# Amino acid changes in a nanobody modelled against an Opisthorchiidae cystatin domain

The target was a cystatin domain-containing protein from Opisthorchiidae.

Target sequence: MWVSLVVAFACLSVYETQAYRFGLLGGYSQPECPTDEQQKMFSSMIQQSGQENGLSELDGSSTVDVLQVEMQIVQGTNYRGLVRVNDNDCYTVVIHEDLPNQYGSDGPYSILGVNDAECSPEIDC

Starting nanobody, numbered sequentially along the chain: QVQLVETGGGLVQPGGSLRLSCTASGFFLILYRPTWYRQAPGKQRELVAVISGLEATTNYTDSVRGRFTISRDNTKNMVYLQMNSLKPEDTAVYYCNVNDRDSWGQGTQVTVSS

Co-folded model of the target and the binder:
């Protein structure tokens, strides 16, 4: 007889993980306009780590404009953003947000990849 | 140069409230898991509250859950600790930090006394 919802925290984590896995078998969501927080997260990550992740031409005066965002639920969340840098070149940038943990650790975000892209968002923001 | 500055401490009666602030410079708080700690006289520093992620996911040590609320303002690069229903046991110096850094601020003293 399993009553091990003492493992309720573990069960909740498992339920969340299973839900994420099931949801992610279908890939990325439809593109949406970035929220203010998503725009800030993308611009901050690119300013902090973009140079070492394929945006070697960045400097402190570069501007980053997020044109659309897609989401993929994994162990955490992948945000795939179409970004325009310096009102000129566009890239697809994928940023991973780790699952929350109980206490503080290294920052929850990492850049998974940057690829050249057309500045042709699928939606008008 | 990364810096974190705590403010907002003070003397308050039991049952009272205080709001602490942590101002960050040299990095973007949204990219990390800002954490409030406290240290009472003669005790080890303990974790109080943490906030992270775009959804501002929060967690608390059991003794403050339901009374304290951590929040942040990404525009101002600040993190707050709203402390309600304060008890004498909450008396401590409060610190904020990120990612287990060795560099600690001066902290802000909270004293709960009748």
């Amino acid at each position: 007889m399993w009553v091990s919802l003492v493992v309720a925290f573990a069960c909740l984590s498992v339920y969340e993980t299973q839900a994420y896995r099931f949801g992610l078998l279908g890939g990325y969501s439809q593109p949406e306009c970035p929220t203010d927080e998503q725009q800030k997260m993308f611009s901050s990550m690119i300013q902090q780590s973009g140079q070492e992740n394929g945006l070697s031409e960045l400097d402190g005066s570069s501007t980053v404009d997020v044109l659309q965002v897609e989401m993929q639920i994994v162990q955490g969340t992948n945000y795939r953003g179409l970004v325009r840098v310096n009102d000129n070149d566009c890239y697809t940038v994928v940023i991973h947000e780790d699952l929350p943990n109980q206490y503080g650790s290294d920052g929850p975000y990492s850049i998974l990849g940057v690829n050249d892209a057309e500045c042709s968002p699928e939606i008008d923001c | 140069q990364v810096q974190l500055v705590e403010t907002g401490g003070g003397l308050v009666q039991p049952g009272g409230s205080l709001r602490l602030s942590c101002t960050a410079s040299g990095f973007f708080l949204i990219l990390y898991r800002p954490t409030w700690y406290r240290q009472a006289p003669g005790k080890q520093r303990e974790l109080v509250a943490v906030i992270s992620g775009l959804e501002a996911t929060t967690n608390y040590t059991d003794s403050v859950r339901g009374r304290f609320t951590i929040s942040r303002d990404n525009t101002k690069n600040m993190v707050y600790l709203q402390m309600n229903s304060l008890k004498p046991e909450d008396t401590a110096v409060y610190y904020c930090n990120v990612n287990d850094r060795d560099s600690w601020g001066q902290g802000t003293q909270v004293t709960v006394s009748s």

All structures were computed, and every effect on binding reported here came from a calculated interface score rather than an experiment.

Mutant 1. In the nanobody, leucine 31 in CDR1 was changed to methionine and asparagine 59 in CDR2 to glutamate. Leu31 had packed against target Ser44, Met45, Gln48 and Tyr109, and Asn59 against target Gln102. The mutant scored below the starting design, which remained the parent sequence. No reliable binding pose emerged, and the effects of the two changes could not be separated.

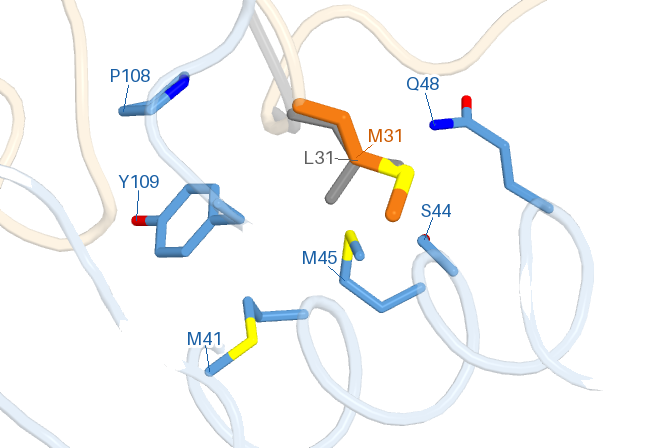
Leucine 31 to methionine, overlaid on the parent pose near target Ser44, Met45, Gln48 and Tyr109, with the old side chain gray, the new one orange and target residues blue. The close-ups each come from a single predicted structure, whose polar contacts are dashed; only those that persist from model to model count as bonds in the text.

Mutant 2. Arginine 33 in CDR1 was changed to leucine. The arginine had hydrogen-bonded to Ser105 and the Leu99 backbone in a target loop, and lay against Pro108. Predicted affinity was lower, and the change was dropped. The model could not place the mutant with confidence, perhaps because leucine lacks arginine's reach and hydrogen-bond donors.

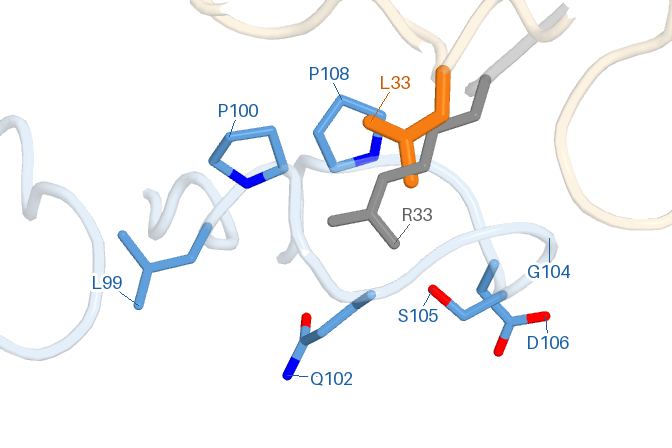
Arginine 33 to leucine, with target Leu99, Ser105 and Pro108.

Mutant 3. Isoleucine 30 in CDR1 was changed to phenylalanine and leucine 54 in CDR2 to isoleucine. Ile30 had touched target Lys40 and Met41. Leu54 had sat among target Gln38, Met41, Tyr79 and Tyr109, its backbone hydrogen-bonded to Glu97 and Tyr109. The pair was inferior by the score and was discarded. Its pose was uncertain, and neither change could be singled out.

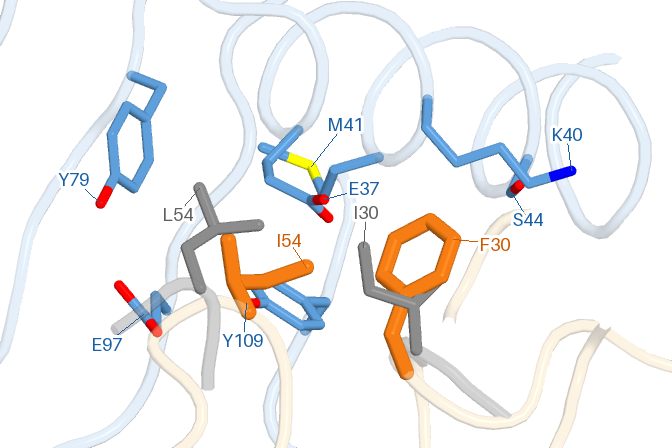
Isoleucine 30 to phenylalanine and leucine 54 to isoleucine, overlaid on the parent pose near target Lys40, Met41, Tyr79 and Tyr109.

Mutant 4. Leucine 54, lodged between the target's helix and strands, was changed to methionine alone. Predicted affinity was about the same, and leucine was retained. Met54 kept the same packing partners and backbone hydrogen bonds and also reached target Glu37. The site appeared to accept another nonpolar side chain of similar size.

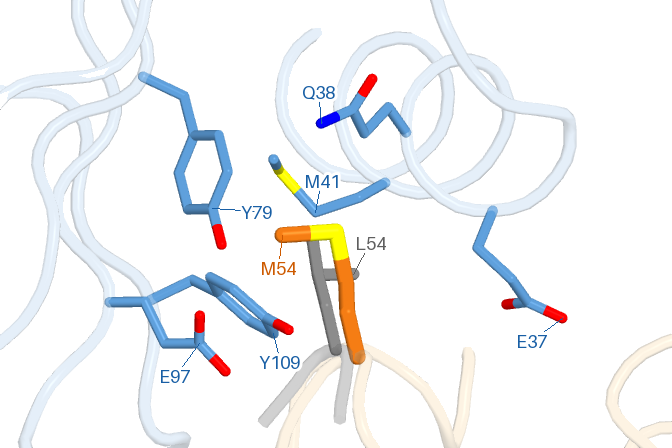
Leucine 54 to methionine, with target Glu37, Gln38, Met41, Tyr79 and Tyr109.

Mutant 5. Phenylalanine 28 in CDR1, which had rested on Ser44 of the target helix, was changed to aspartate. The mutant was expected to be a stronger binder and became the parent sequence. Asp28 stayed against Ser44, hydrogen-bonded to it and formed a salt bridge with target Lys40. A carboxylate probably suited this polar, positively charged spot better than an aromatic ring.

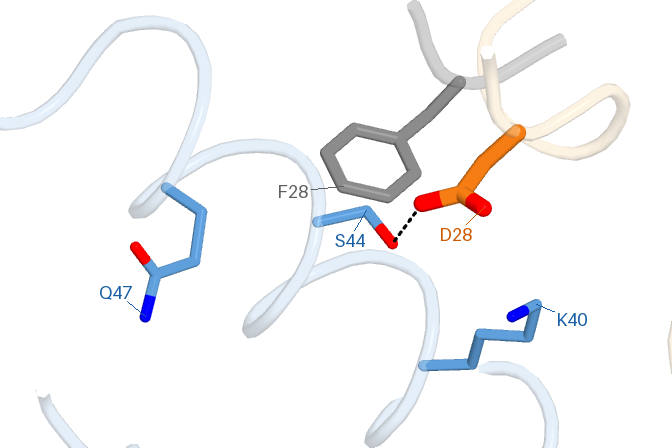
Phenylalanine 28 to aspartate, with target Lys40, Ser44 and Gln47.

Mutant 6. Aspartate 28, the partner of target Lys40 and Ser44, was changed to serine, and threonine 57 in CDR2, which touched target Pro100, to leucine. This mutant scored far below the parent sequence and was set aside. It had no dependable pose. Serine could not have kept the salt bridge, but the leucine may also have contributed.

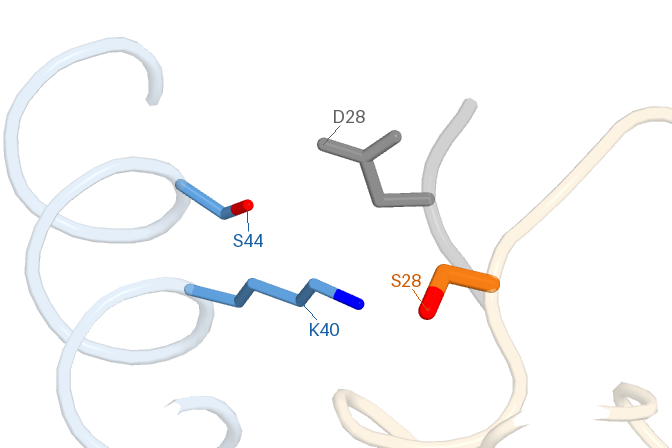
Aspartate 28 to serine, with target Lys40 and Ser44.

Mutant 7. Leucine 31 and threonine 57 were both changed to phenylalanine. In the parent sequence, Leu31 lay on target Met41, Ser44 and Met45, and Thr57 on target Pro100. Predicted affinity fell sharply, and neither change was kept. The binding mode was unresolved; either ring might have been too bulky for its site.

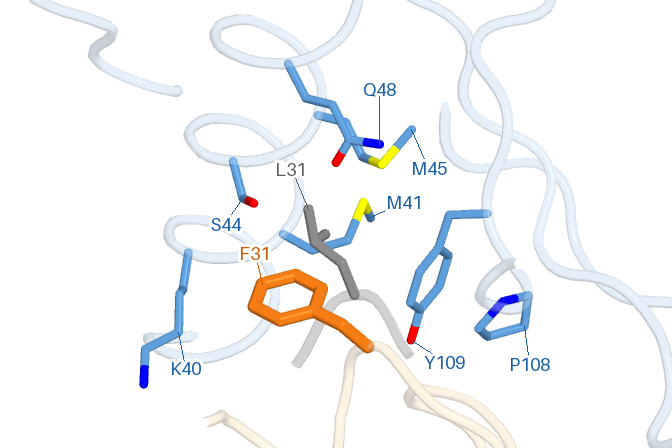
Leucine 31 to phenylalanine, with target Met41, Ser44, Met45 and Tyr109.

Mutant 8. Leucine 31, on the same patch of target Met41, Ser44 and Met45, was changed to glutamate alone. The mutant was expected to be a much weaker binder, so leucine stayed. No convincing pose was found. Placing a charge against the methionines was probably costly, consistent with a need for nonpolar packing here.

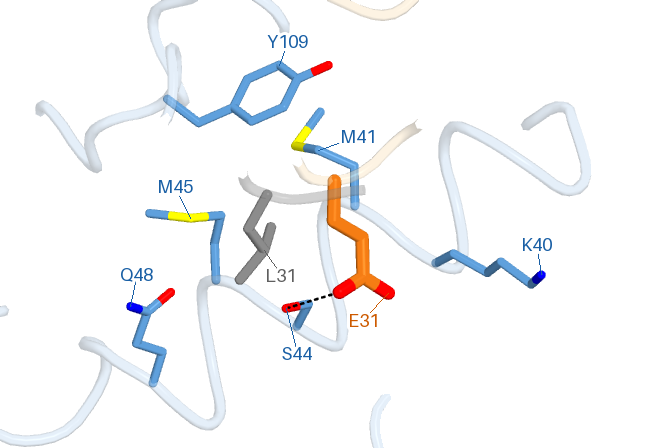
Leucine 31 to glutamate, with target Met41, Ser44 and Met45.

Mutant 9. Isoleucine 30 was changed to phenylalanine and threonine 57 to serine. Ile30 had contacted target Glu37, Lys40 and Met41, and Thr57 target Pro100. The pair was superior by the score and was carried forward. Phe30 lay against Glu37 and Lys40, with a backbone hydrogen bond to target Tyr109, while Ser57 stayed on Pro100. Elsewhere, nanobody Ser52 met Pro100 and nanobody Glu55 hydrogen-bonded to target Tyr79 and Glu97, although Asp28 and Leu31 left target Ser44. Closer seating of CDR2 may have helped, but the gain could not be assigned to either change.

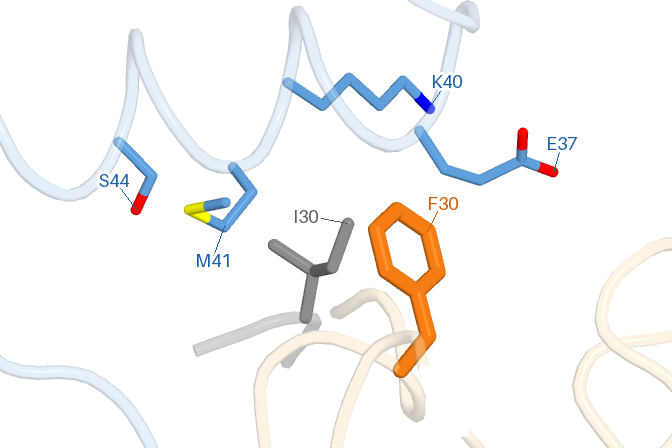
Isoleucine 30 to phenylalanine, with target Glu37, Lys40 and Met41.

Mutant 10. Valine 50 in CDR2, which touched target Pro100, was changed to methionine. The mutant scored about level with the parent sequence and was not adopted. Met50 extended from Pro100 to target Asn101 and Gln102. Nanobody Asn74 also gained contact with target Glu37, and Asn99 with target Asp106, yet the wider contact brought no predicted benefit.

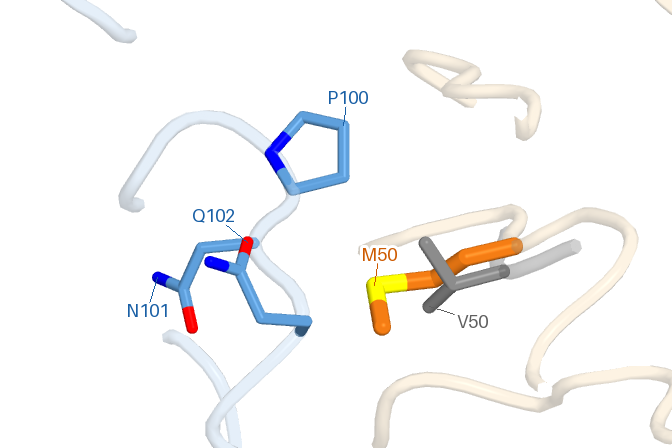
Valine 50 to methionine, with target Pro100, Asn101 and Gln102.

Mutant 11. Serine 52 in CDR2, also against target Pro100, was changed to tyrosine. Predicted affinity was much lower, and serine was retained. The complex could not be modelled reliably, plausibly because a large ring did not fit so close to the target loop.

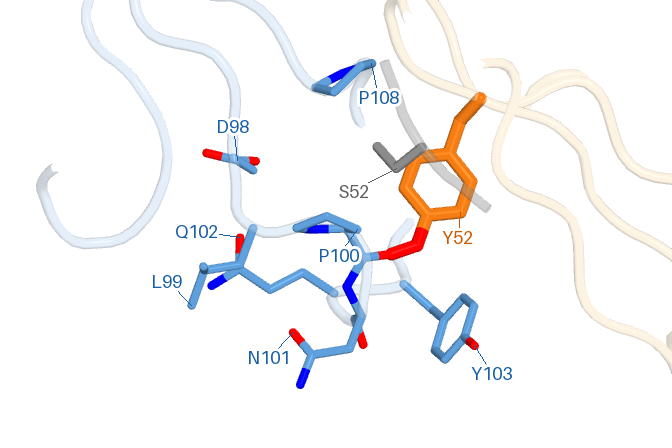
Serine 52 to tyrosine, with target Asp98, Pro100 and Pro108.

Mutant 12. Leucine 54 was changed to isoleucine, this time alone. The leucine had packed against target Glu37, Gln38, Met41 and Tyr79. The mutant was comparable by the score, and the parent sequence stood. Ile54 lost Tyr79 but kept the helix contacts and the backbone hydrogen bonds to target Glu97 and Tyr109. Both changes of mutant 3 had now been tolerated in other settings, suggesting that its deficit depended on their combination or the surrounding sequence.

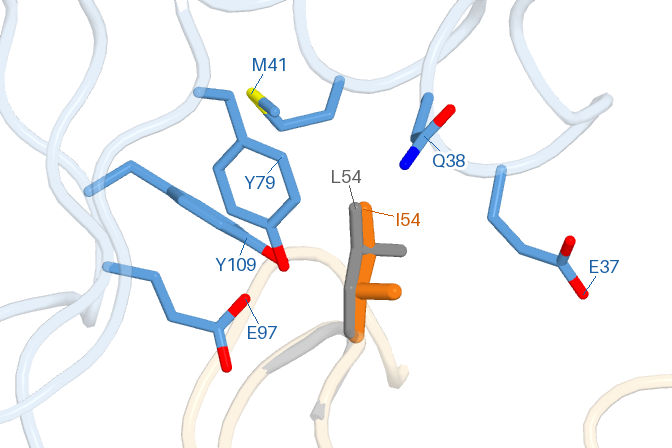
Leucine 54 to isoleucine, with target Glu37, Gln38, Met41 and Tyr79.

Mutant 13. Arginine 33, which now formed a salt bridge with target Asp98 and lay on Pro108, was changed to phenylalanine. The mutant was expected to be a weaker binder and was not kept. Phe33 packed broadly against target Asp98, Leu99, Pro100, Ser105 and Pro108, but the salt bridge was gone. As with leucine, a nonpolar side chain apparently could not replace arginine's polar interactions.

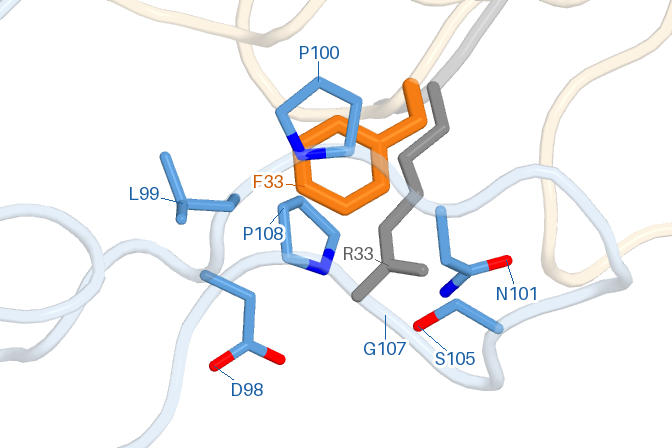
Arginine 33 to phenylalanine, with target Asp98, Leu99, Pro100, Ser105 and Pro108.

Mutant 14. Serine 57, resting on target Pro100, was changed to asparagine. Predicted affinity was higher, and the mutant became the parent sequence. Asn57 touched target Leu99 as well as Pro100. Its slightly longer polar side chain may have covered the loop better, although no new hydrogen bond appeared.

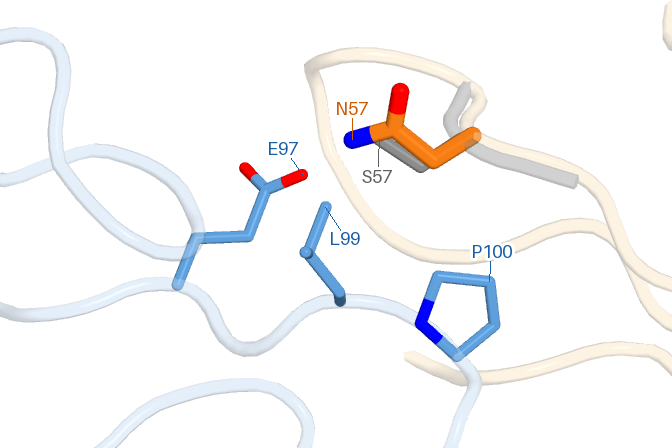
Serine 57 to asparagine, with target Glu97, Leu99 and Pro100.

Mutant 15. Serine 52, in contact with target Pro100, was changed to valine. The mutant scored above the parent sequence and replaced it. Val52 packed against both Pro100 and Pro108 of the target. Meanwhile, Phe30 lost its hydrogen bond to target Tyr109, Val50 drew back from Pro100, and Asn57 left target Leu99. A compact nonpolar group probably fitted the proline rings where tyrosine had been too large.

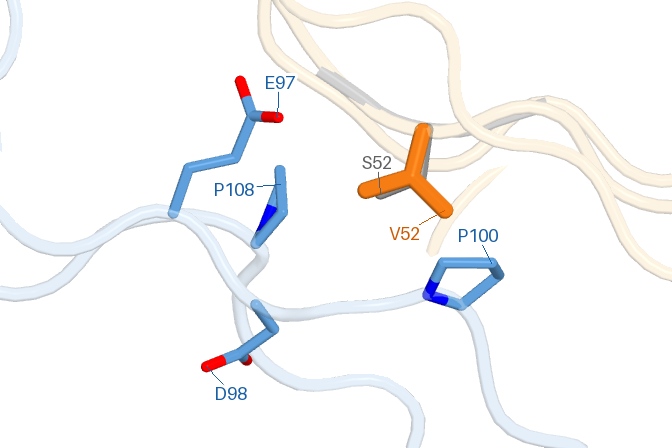
Serine 52 to valine, with target Pro100 and Pro108.

Mutant 16. Valine 50, now only grazing target Pro100, was again changed to methionine. The mutant was far inferior by the score and was discarded. The pose shifted, leaving Met50 without a persistent target contact. Leu31 slid from target Met41 to Ser44 and Met45, Phe30 met Met41, Val52 left target Pro108, and Arg33 lost a hydrogen bond to the target Gly104 backbone. Because the same change had been neutral earlier, the intervening Val52 or Asn57 may have made methionine harder to accommodate.

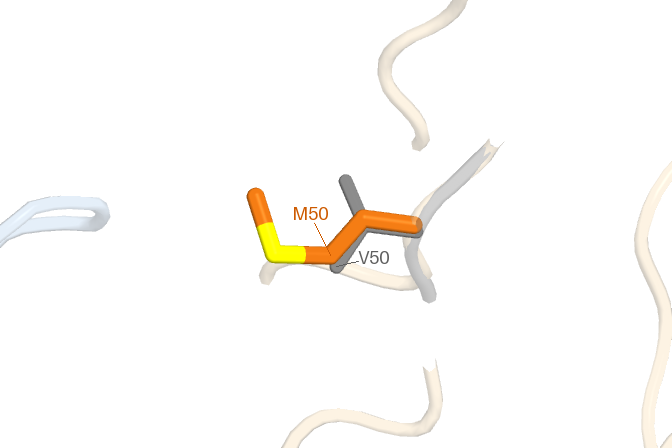
Valine 50 to methionine, with the parent nanobody overlaid on the new pose and no target residue near enough to draw.

Mutant 17. Leucine 31 was changed to tyrosine and leucine 54 to valine. Leu31 had touched target Met41, and Leu54 target Glu37, Gln38, Met41 and Tyr79. Predicted affinity was far lower, and both leucines were retained. No trustworthy pose was obtained. Tyrosine may have crowded the helix or valine underfilled its site, but the pair did not distinguish these possibilities.

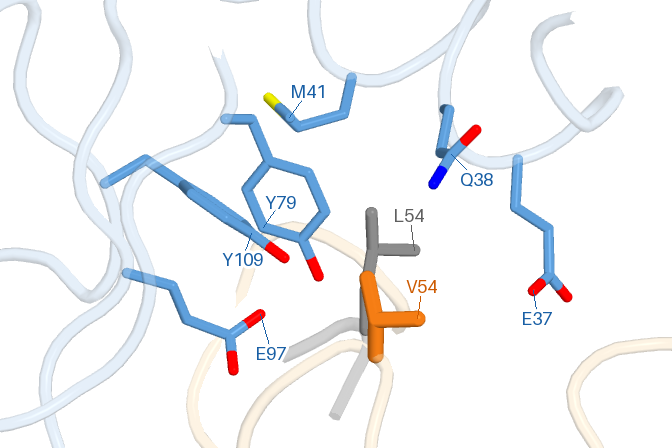
Leucine 54 to valine, overlaid on the parent pose near target Glu37, Gln38, Met41 and Tyr79.

Mutant 18. Proline 34 in CDR1 was changed to asparagine, together with valine 50 to methionine. Pro34 had no lasting target contact, and Val50 only brushed target Pro100. The mutant was expected to be a stronger binder, and both changes were kept. Met50 packed against target Pro100 and Tyr103, Arg33 gained contact with target Gln102, and Asn59 hydrogen-bonded to the Pro100 backbone. Asn34 remained off the target, yet it was the only difference from mutant 16. Removing the rigid proline may have let the nanobody adjust around methionine, although asparagine was not tested alone.

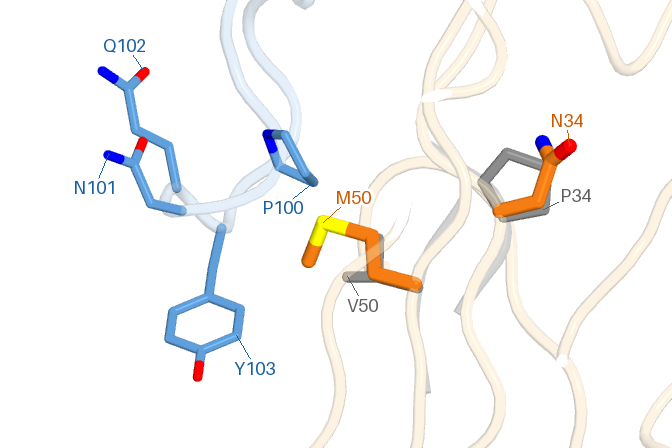
Proline 34 to asparagine and valine 50 to methionine, with target Pro100, Gln102 and Tyr103.

Mutant 19. Valine 52 was changed to tyrosine and asparagine 59 to leucine. Val52 had lain against target Pro100 and Pro108, while Asn59 had touched Pro100 and hydrogen-bonded to its backbone. The mutant scored far below the parent sequence and was dropped. Tyr52 kept only Pro100, and Leu59 made no stable contact. Leu54 gained target Tyr109, but Arg33 lost its salt bridge with target Asp98 and its contacts with Gln102 and the Asp106 backbone. Crowding by tyrosine would agree with mutant 11, though losing the Asn59 hydrogen bond may also have mattered.

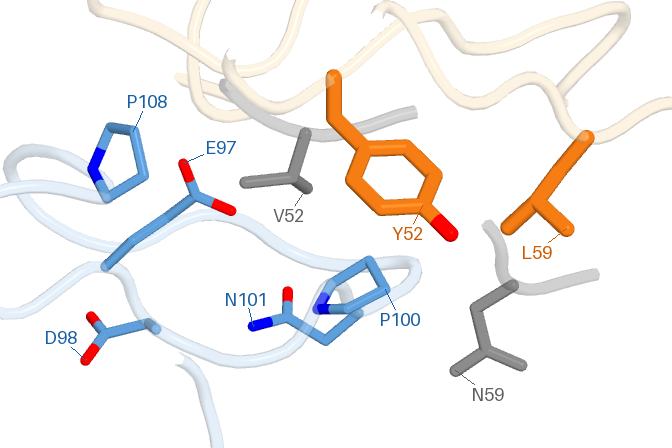
Valine 52 to tyrosine and asparagine 59 to leucine, with target Asp98, Pro100 and Pro108.

Mutant 18 was the best design overall. It carried Asp28, Phe30, Asn34, Met50, Val52 and Asn57, scored far above the starting nanobody, and had a confidently predicted interface.

Final sequence: QVQLVETGGGLVQPGGSLRLSCTASGFDLFLYRNTWYRQAPGKQRELVAMIVGLEANTNYTDSVRGRFTISRDNTKNMVYLQMNSLKPEDTAVYYCNVNDRDSWGQGTQVTVSS

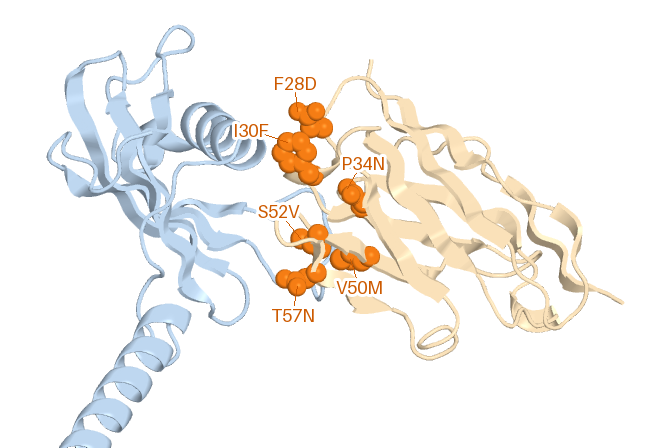
The whole final complex, with the target pale blue, the nanobody pale orange and the side chains that differ from the start as orange spheres.

Along the target helix, the predictions favored an acidic residue at nanobody position 28 facing Lys40, and leucine at 31 against Met41. Phe30 covered target Glu37 and Lys40, though its own contribution was not isolated. Position 54 accepted leucine, methionine or isoleucine between helix and strands, with its backbone bonded to target Glu97 and Tyr109. The neighboring Glu55 hydrogen-bonded to target Tyr79.

At the target loop from Asp98 to Pro108, the predictions favored arginine at position 33, which paired with Asp98 and hydrogen-bonded to the backbone of Gln102, Gly104 and Asp106. Nanobody Asn99 and Asp100 in CDR3 also bonded to this backbone. Around target Pro100, the preferred residues were a compact valine at 52 and polar asparagines at 57 and 59. Methionine at 50, which joined framework Leu47 against target Tyr103, was favored only alongside Asn34.

The predictions argued against glutamate at 31, nonpolar replacements for Arg33 and tyrosine at 52. Aromatic residues at 31, large nonpolar residues at 57, serine at 28, valine at 54 and replacements for Asn59 also appeared best avoided, although that evidence came only from paired changes.